The target was the bacterial phosphocarrier protein HPr: MIKTQIKIINKLGLHARASAKFVSTAARFQSHIDVTKDSQTVNGKSIMGVMMLAANKGSELTLEIDGPDEEAMNEALVQLINNYFGEGE

The starting binder was an antibody Fv: VH: QVQLVQSGAEVKKPGASVKVSCKASGYTFTDNNIHWVRQAPGQGLEWMGYINPKKGRTSYHQNFKDRVTMTRDTSISTAYMELSRLRSDDTAVYYCARRGVVTKNNPGFDIWGQGTTVTVSS VL: DIVMSQSPSSLSASVGDRVTITCKSSQSLDTLTGLKSYLAWYQQKPGKSPKLLIYWASTRASGVPDRFSGSGSGTDFTLTISSLQPEDFATYYCQQTAKGLTFGQGTKLEIK

Folding the sequences together gives this model.
């Protein structure tokens, strides 16, 4: 079980394309993921859920990941976020 | 002082069910997943599945998903594994194990129960 | 499932020997940075539960003697015991944690 605090750092935040990359990355893994912003928790494998967070640049997220591949999932998502969802900014 | 203590040995007939308990102490029970691993006599280790004790979430290996149920009672820091429709090849030692990572980022099974011998014979 | 294969299945050695045990995976276990691999090693003595020795291919768990070392990357991994002690006679298992959780079949280390 992994609980990761992470900040959204890309310019556009969790807009549609970044949310799709997040969900497609999470979907490669068998582990479960909940994503919390403020007091709102969503399924990290749900595009509608992730988009409903409306997380802009500077938002703090909590990733709660549990499963047999939880390490690899956490690494992939943290690297995706810290790499600006591949947006360059 | 961190430990997992399992229930005692069981002898069962084919077709019965067995429920093994795993009591945690010395740490916050809801901080770590509890995994179940079995070992048939003279054989290697076989991962069966896990439970997230905070949320009650489970995931089972394909070989067991139709026969295994993993539960917990957070009020007594105890995890349970129930295996139904027992066969003679279910004879094994059943272990519970804690998966580390909470404070030290240790991804291994760092604490194991002592094992529970389940014998299935007619 | 990622298949884990260990070799040898068993070996005999004397106190003071250097021994190596290998583990091969059917897929790469490397992290995205390539600096670690999702591989662990366990020791199990007869009648006892397994004990974690190594995680991330080469990181010793707390309290594990420094004569135990892990190495390798990609699909090929090695556990080395630099100077075998009487208490090291056991069965050793590798485990992948990259995609599911799969153990190797074990390597039994016996006293010669």

Residues are numbered sequentially along each chain, not by an antibody scheme. All structures and effects on binding described here were computed, and none was measured.

The site on HPr was largely acidic. It ran from Asp66 on a strand, through the Gly67–Pro68–Asp69 loop, into a helix bearing Glu70, Glu71, Ala72, Glu75 and Gln79, with the strand residues His32 and Asp34 alongside. The heavy chain covered the strands and loop, the light chain lay against the helix, and both reached HPr Glu71. Each design was made from the best one so far, called the parent, and its changes were kept only if it ranked better.

## Design 1

Heavy-chain p.Asp31Ile with light-chain p.Leu101Gln ranked worse than the starting Fv. Heavy-chain position 31 grazed HPr Met1 with either side chain, but light-chain Gln101 lost the leucine's slight contact with HPr Pro68. Heavy-chain Trp47 also left that proline, and heavy-chain Tyr50 exchanged its hydrogen bonding to HPr Asp66 for the Gly67 backbone. A polar amide may have suited the proline ring poorly, although neither change was tested alone.

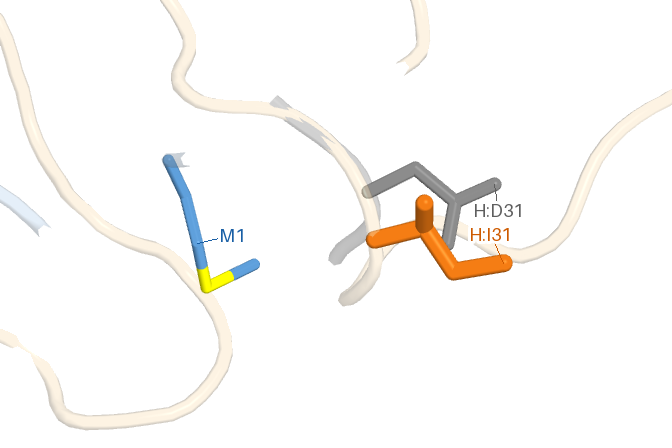
Heavy-chain p.Asp31Ile beside HPr Met1, with the old side chain gray, the new one orange and the target blue. These views use one predicted model apiece and draw its polar contacts as dashes; a bond that most other predictions lack is treated as absent in the text.

## Design 2

Combining heavy-chain p.Arg57Thr and light-chain p.Lys99Arg was predicted to be strongly deleterious. In the parent, heavy-chain Arg57 lay against HPr His32 and formed a salt bridge with Asp66, whereas light-chain Lys99 only brushed HPr Asp69. The variant could not be placed reliably on the target. Threonine's lack of reach and charge was a plausible cause.

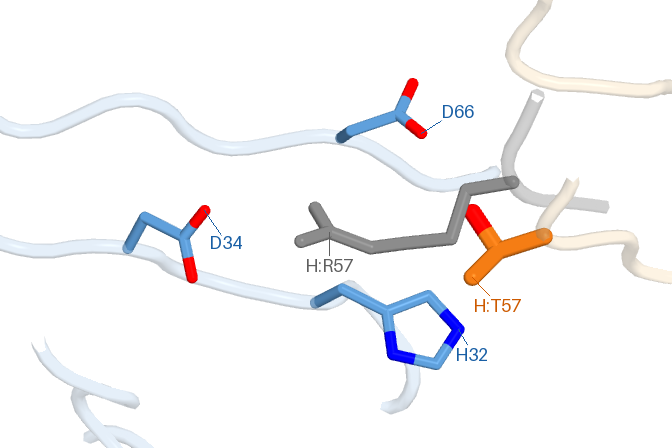
Heavy-chain p.Arg57Thr with HPr His32, Asp34 and Asp66.

## Design 3

The heavy-chain changes p.Lys55Arg and p.Arg57Lys ranked far worse. Heavy-chain Lys55 had paired with HPr Asp34, and heavy-chain Arg57 with HPr Asp66. Although both positions stayed positive, no dependable complex emerged. Geometry therefore seemed to matter as well as charge: lysine's compact amine cannot reproduce the flat guanidinium group with which arginine can rest on a histidine ring.

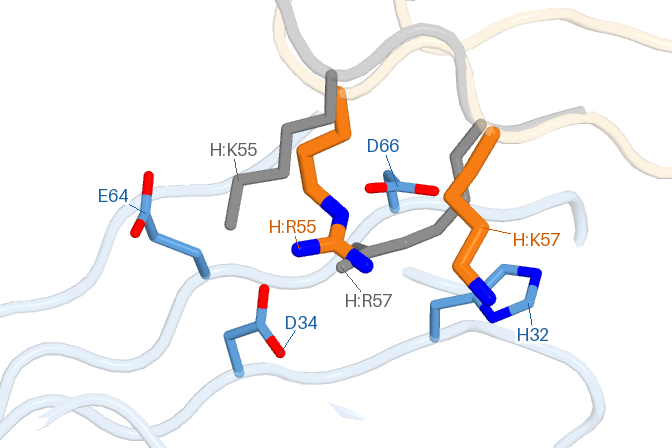
Heavy-chain p.Lys55Arg and p.Arg57Lys, laid onto the parent's pose, with HPr His32, Asp34, Glu64 and Asp66.

## Design 4

With heavy-chain p.Asn32Ile and light-chain p.Leu32Ser, the Fv was much less likely to bind, by the model. Heavy-chain Asn32 had scarcely reached HPr Met1. Light-chain Leu32, however, had covered HPr Glu75, Ala76 and Gln79 while hydrogen-bonding to Glu75 through its backbone. The new pose was uncertain, perhaps because serine offered too little nonpolar surface to the helix.

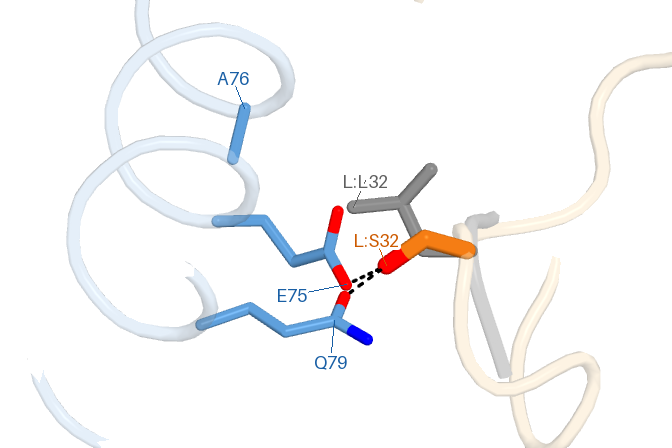
Light-chain p.Leu32Ser beside HPr Glu75, Ala76 and Gln79.

## Design 5

Light-chain p.Leu32Arg and p.Thr97Ile together ranked far worse, and gave no trustworthy pose. Arginine might seem a natural partner for HPr Glu75, but it replaced a leucine that fitted against the helix. Isoleucine, meanwhile, lacked the hydroxyl of light-chain Thr97, which had hydrogen-bonded to HPr Glu71. Either loss could have been responsible.

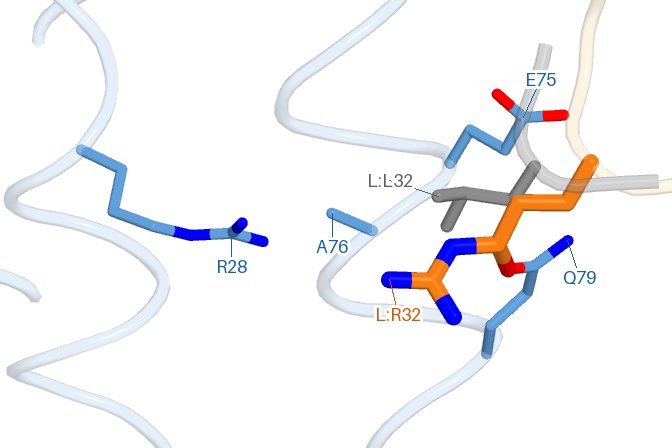
Light-chain p.Leu32Arg with HPr Arg28, Glu75, Ala76 and Gln79.

## Design 6

Light-chain p.Thr97Asn and p.Lys99Ile were predicted to be beneficial, and this design became the parent. Light-chain Asn97 gave up the hydrogen bond to HPr Glu71 for glancing contacts with Pro68, Asp69, Glu71 and Ala72, while light-chain Ile99 brushed HPr Arg28 and Asp69. Nearby, the backbone of light-chain Gly100 gained a hydrogen bond to HPr Asp69, and heavy-chain His35 settled against HPr Pro68. The benefit may have come from a closer fit around the target loop, though neither change could be credited separately.

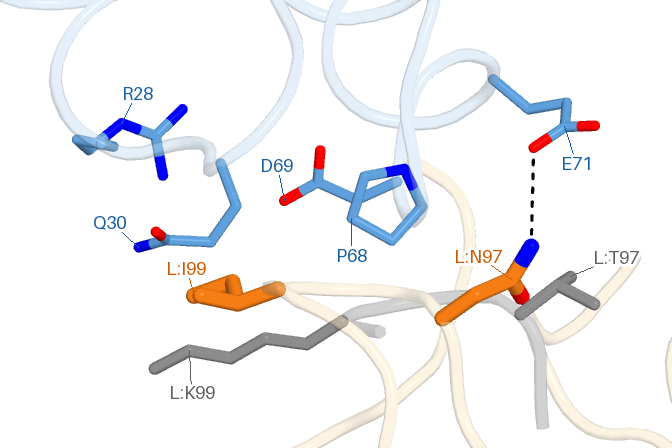
Light-chain p.Thr97Asn and p.Lys99Ile with HPr Arg28, Gln30, Pro68, Asp69 and Glu71.

## Design 7

Heavy-chain p.Arg99Gly with light-chain p.Leu101Trp ranked far worse than the new parent. Glycine lost the arginine's salt bridge to HPr Glu71 and its hydrogen bonds to the Gly67 and Pro68 backbone. The tryptophan spread across HPr Gly67, Pro68 and Glu70, but the pose shifted, and heavy-chain His35, Trp47 and Tyr50 all lost their packing against the proline. Removing bulk on one side while adding it on another probably distorted the pocket.

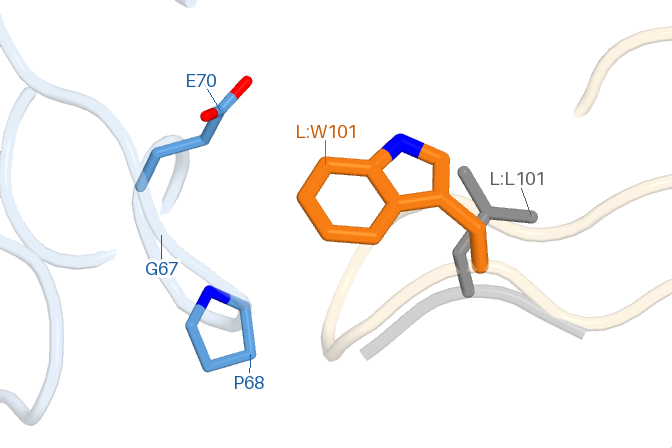
Light-chain p.Leu101Trp with HPr Gly67, Pro68 and Glu70, the parent laid onto the new pose.

## Design 8

The prediction for heavy-chain p.Asn52His and light-chain p.Thr31His was strongly deleterious. Heavy-chain Asn52 had hydrogen-bonded to HPr Asp66, while light-chain Thr31 only skimmed HPr Glu75. No reliable structure was obtained, but a larger, rigid histidine ring may have been unable to meet the aspartate as the amide had.

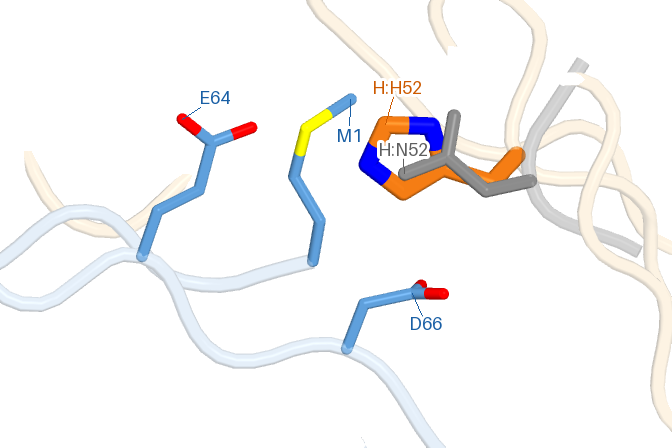
Heavy-chain p.Asn52His near HPr Met1, Glu64 and Asp66.

## Design 9

Heavy-chain p.Ser59Phe and p.Val102Thr made binding much less likely, by the model. Heavy-chain Phe59 reached HPr Pro68, where the serine had only grazed Gln30, and heavy-chain Thr102 kept the valine's contact with HPr Ile2 but not with Glu71. Heavy-chain His35 lost the proline, and heavy-chain Arg57 lost the salt bridge it made to HPr Asp34 in this parent. The added packing apparently came at the expense of existing contacts.

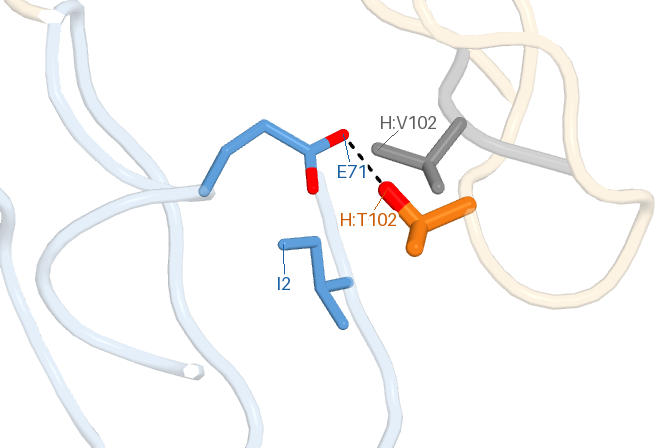
Heavy-chain p.Val102Thr with HPr Ile2 and Glu71.

## Design 10

The heavy-chain pair p.Arg99Trp and p.Phe109Leu ranked far worse, with no well-defined complex. Heavy-chain Arg99 had engaged the HPr loop backbone and Glu71, whereas heavy-chain Phe109 had no lasting contact with the target. The arginine was the obvious suspect, but a phenylalanine can support an antibody loop from within, so this pair alone could not settle the cause.

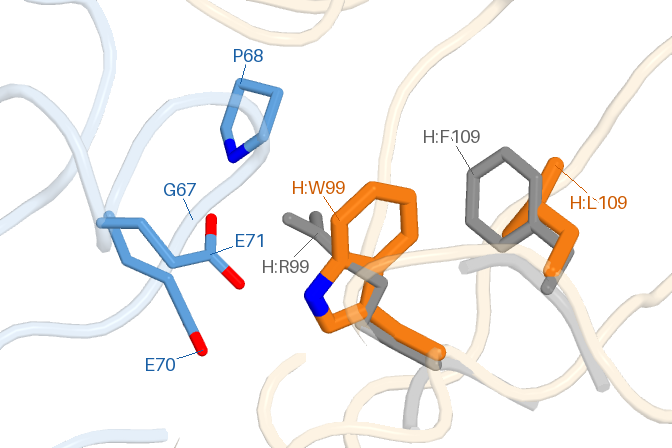
Heavy-chain p.Arg99Trp and p.Phe109Leu, laid onto the parent's pose, with HPr Gly67, Pro68, Glu70 and Glu71.

## Design 11

Introducing heavy-chain p.Asn33Arg and p.Ser59Leu was predicted to be highly deleterious. Heavy-chain Asn33 had rested against HPr Met1, and heavy-chain Ser59 lay at the edge of HPr Gln30. Both replacements were larger, so crowding may explain why no convincing pose was found. As in design 9, a bulky nonpolar residue at heavy-chain position 59 accompanied a steep decline.

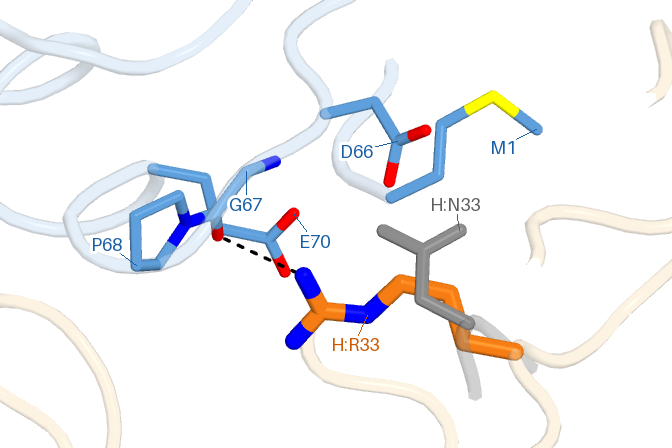
Heavy-chain p.Asn33Arg with HPr Met1, Asp66, Gly67, Pro68 and Glu70.

## Design 12

An Fv carrying heavy-chain p.Tyr50Asn and light-chain p.Gly100Ile ranked far worse and could not be positioned with confidence. Heavy-chain Tyr50 had lain along HPr Asp66, Gly67 and Pro68, hydrogen-bonding to the aspartate's side chain and backbone. Asparagine was probably too short to do the same. Branched isoleucine may also have strained the turn from which light-chain Gly100 bonded to HPr Asp69.

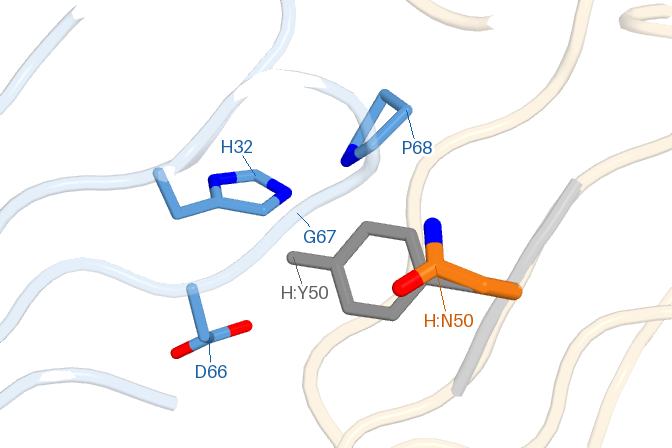
Heavy-chain p.Tyr50Asn, laid onto the parent's pose, with HPr His32, Asp66, Gly67 and Pro68.

## Design 13

Heavy-chain p.Arg57Lys and light-chain p.Leu32Asn left the Fv far less likely to bind, by the model, and its pose unresolved. The arginine had held HPr His32 and Asp34, and the leucine had covered HPr Glu75 and Gln79. The result agreed with designs 2 to 5, suggesting that the shapes of these side chains were hard to replace.

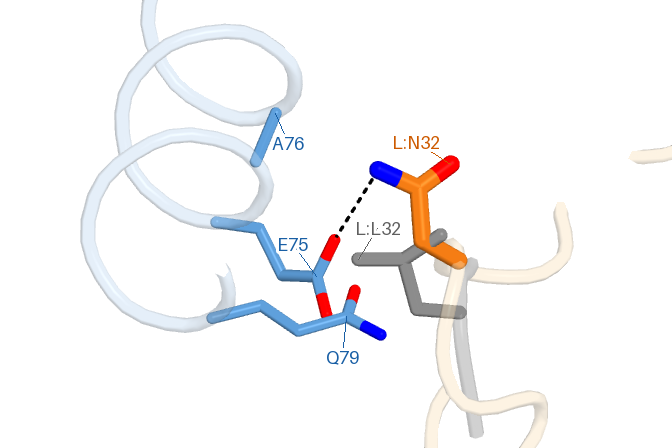
Light-chain p.Leu32Asn beside HPr Glu75, Ala76 and Gln79.

## Design 14

Heavy-chain p.Arg99Trp with light-chain p.Thr33Asp ranked better, and both were carried forward. The tryptophan surrendered the arginine's salt bridge and hydrogen bonds, making only faint contact with HPr Pro68 and Glu70. Light-chain Asp33 placed a negative charge near HPr Glu75, which is normally unfavorable. Although light-chain Trp56 regained a hydrogen bond to HPr Glu71, the contacts did not readily explain the improvement. Since tryptophan was acceptable here, the decline in design 10 more likely involved heavy-chain p.Phe109Leu.

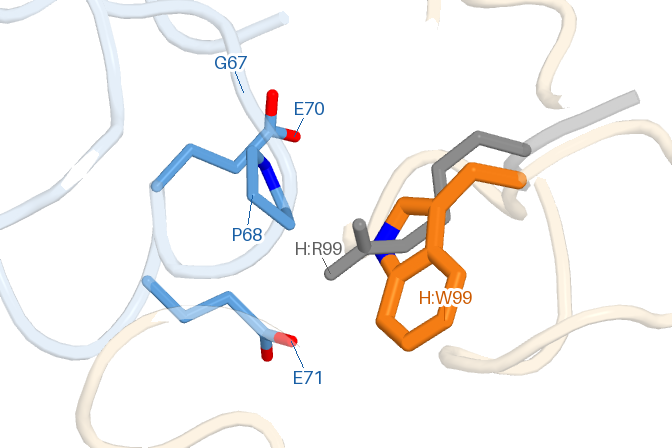
Heavy-chain p.Arg99Trp with HPr Gly67, Pro68, Glu70 and Glu71.

## Design 15

Heavy-chain p.Asn32His and the light-chain reversion p.Asn97Thr were predicted to be strongly deleterious. Both asparagines had made only slight contacts, the heavy-chain one with HPr Met1 and the light-chain one around HPr Pro68 and Glu71, which did not explain the absence of a reliable pose. Threonine had been accommodated in the starting Fv, so the histidine or the altered surroundings may have mattered.

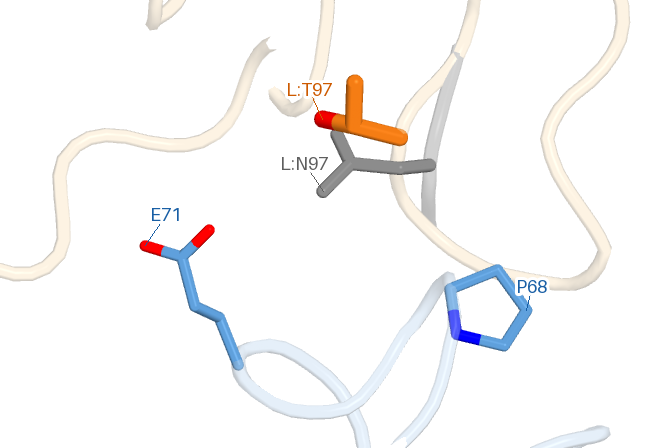
Light-chain p.Asn97Thr, laid onto the parent's pose, with HPr Pro68 and Glu71.

## Design 16

Pairing heavy-chain p.Arg57Gly with light-chain p.Tyr38Phe gave a far worse ranking and no credible complex. Glycine removed the side chain that had bonded to HPr His32 and Asp34. Phenylalanine retained the ring that had lain on HPr Glu71 and Ala72, but lacked the hydroxyl for bonding to Glu75. Polar contacts at both ends of the site were probably lost together.

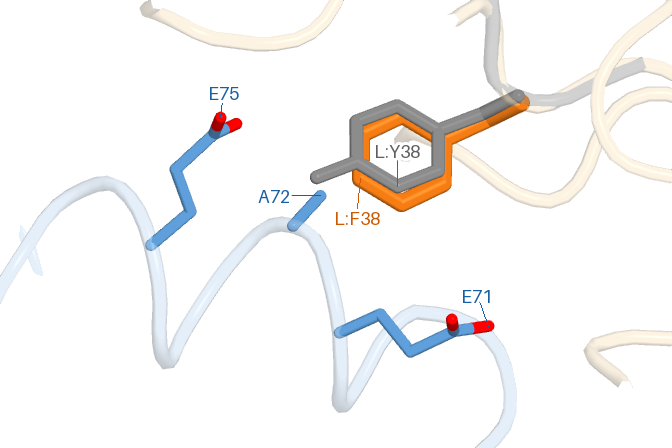
Light-chain p.Tyr38Phe, laid onto the parent's pose, with HPr Glu71, Ala72 and Glu75.

## Design 17

With heavy-chain p.Asn32Val and light-chain p.Asn97Met, binding was much less likely, by the model. The valine drew away from HPr Met1, and the methionine still grazed the target loop but no longer Glu71. That glutamate also lost its packing with heavy-chain Val102 and its hydrogen bond to light-chain Trp56. New contacts from heavy-chain Trp47 and Ser59 to HPr Gln30 did not rescue the design, and these small rearrangements left the size of the decline unexplained.

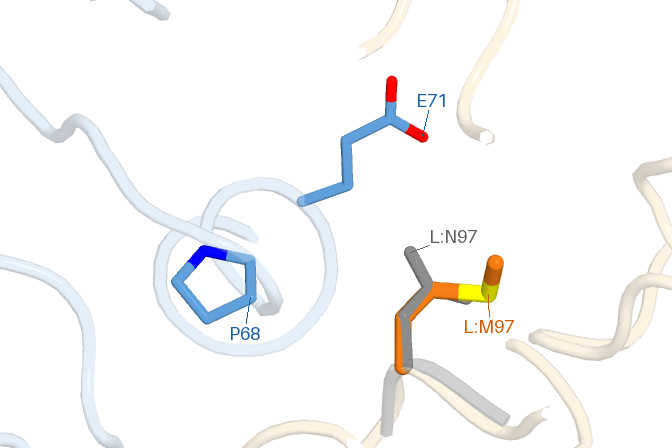
Light-chain p.Asn97Met beside HPr Pro68 and Glu71.

## Design 18

Heavy-chain p.Val101Ser and p.Gly108Leu ranked better and were retained. Neither new residue made steady contact with HPr, and the valine had only brushed its Met1. Elsewhere, heavy-chain Trp99 now packed against HPr Pro68, while heavy-chain Trp47 met HPr Gln30 and heavy-chain Ser59 hydrogen-bonded to that residue's backbone. Heavy-chain Lys55 lost a salt bridge to HPr Glu64, and heavy-chain Val102 left HPr Glu71. The effect was presumably indirect, perhaps a reshaping of the third heavy-chain binding loop that seated the tryptophan.

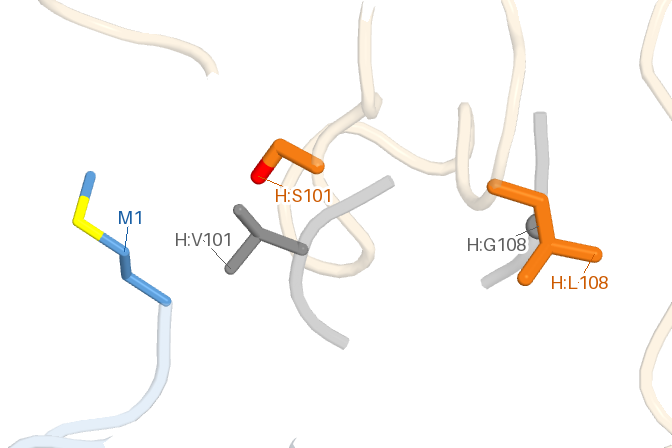
Heavy-chain p.Val101Ser and p.Gly108Leu with HPr Met1.

## The resulting binder

Design 18 was the best overall and ranked far better than the starting Fv. It carried heavy-chain p.Arg99Trp, p.Val101Ser and p.Gly108Leu, and light-chain p.Thr33Asp, p.Thr97Asn and p.Lys99Ile.

Its sequence was: VH: QVQLVQSGAEVKKPGASVKVSCKASGYTFTDNNIHWVRQAPGQGLEWMGYINPKKGRTSYHQNFKDRVTMTRDTSISTAYMELSRLRSDDTAVYYCARWGSVTKNNPLFDIWGQGTTVTVSS VL: DIVMSQSPSSLSASVGDRVTITCKSSQSLDTLDGLKSYLAWYQQKPGKSPKLLIYWASTRASGVPDRFSGSGSGTDFTLTISSLQPEDFATYYCQQNAIGLTFGQGTKLEIK

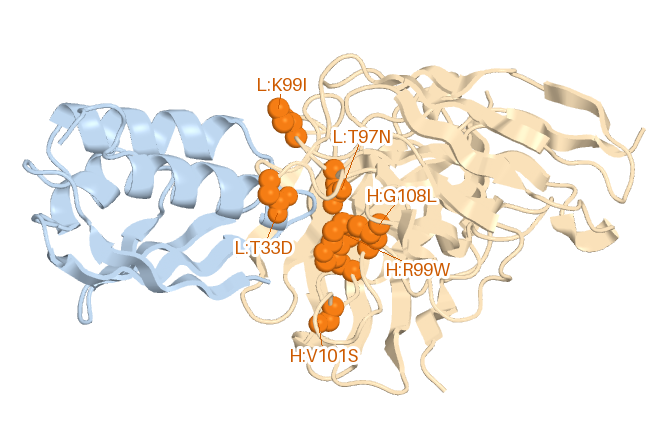
The final complex, with HPr pale blue, the Fv pale orange and side chains that differ from the start as orange spheres.

The predictions favored a fitted, largely aromatic pocket for HPr Pro68, built from heavy-chain His35, Trp47, Tyr50 and Trp99 and light-chain Leu101. Hydrogen bonds surrounded it: heavy-chain Tyr50 and Asn52 to HPr Asp66, heavy-chain Ser59 to the HPr Gln30 backbone, light-chain Asn97 to the HPr Pro68 backbone, and light-chain Gly100 to HPr Asp69. On the flanks, they favored arginine at heavy-chain position 57 for HPr His32 and Asp34, and nonpolar Leu32 and hydroxyl-bearing Tyr38 of the light chain against the helix around HPr Glu75.

Because changes came in pairs, these preferences remained inferences. The predictions argued against replacing the flanking residues, even conservatively, against enlarging heavy-chain Asn52 or Ser59 or light-chain Gly100, and against a polar or oversized residue at light-chain position 101. Heavy-chain Asn32 and Phe109 also seemed best left alone despite making little or no contact. Acidic as the site was, the predictions favored close fit around its proline loop and well-placed hydrogen bonds over added positive charge.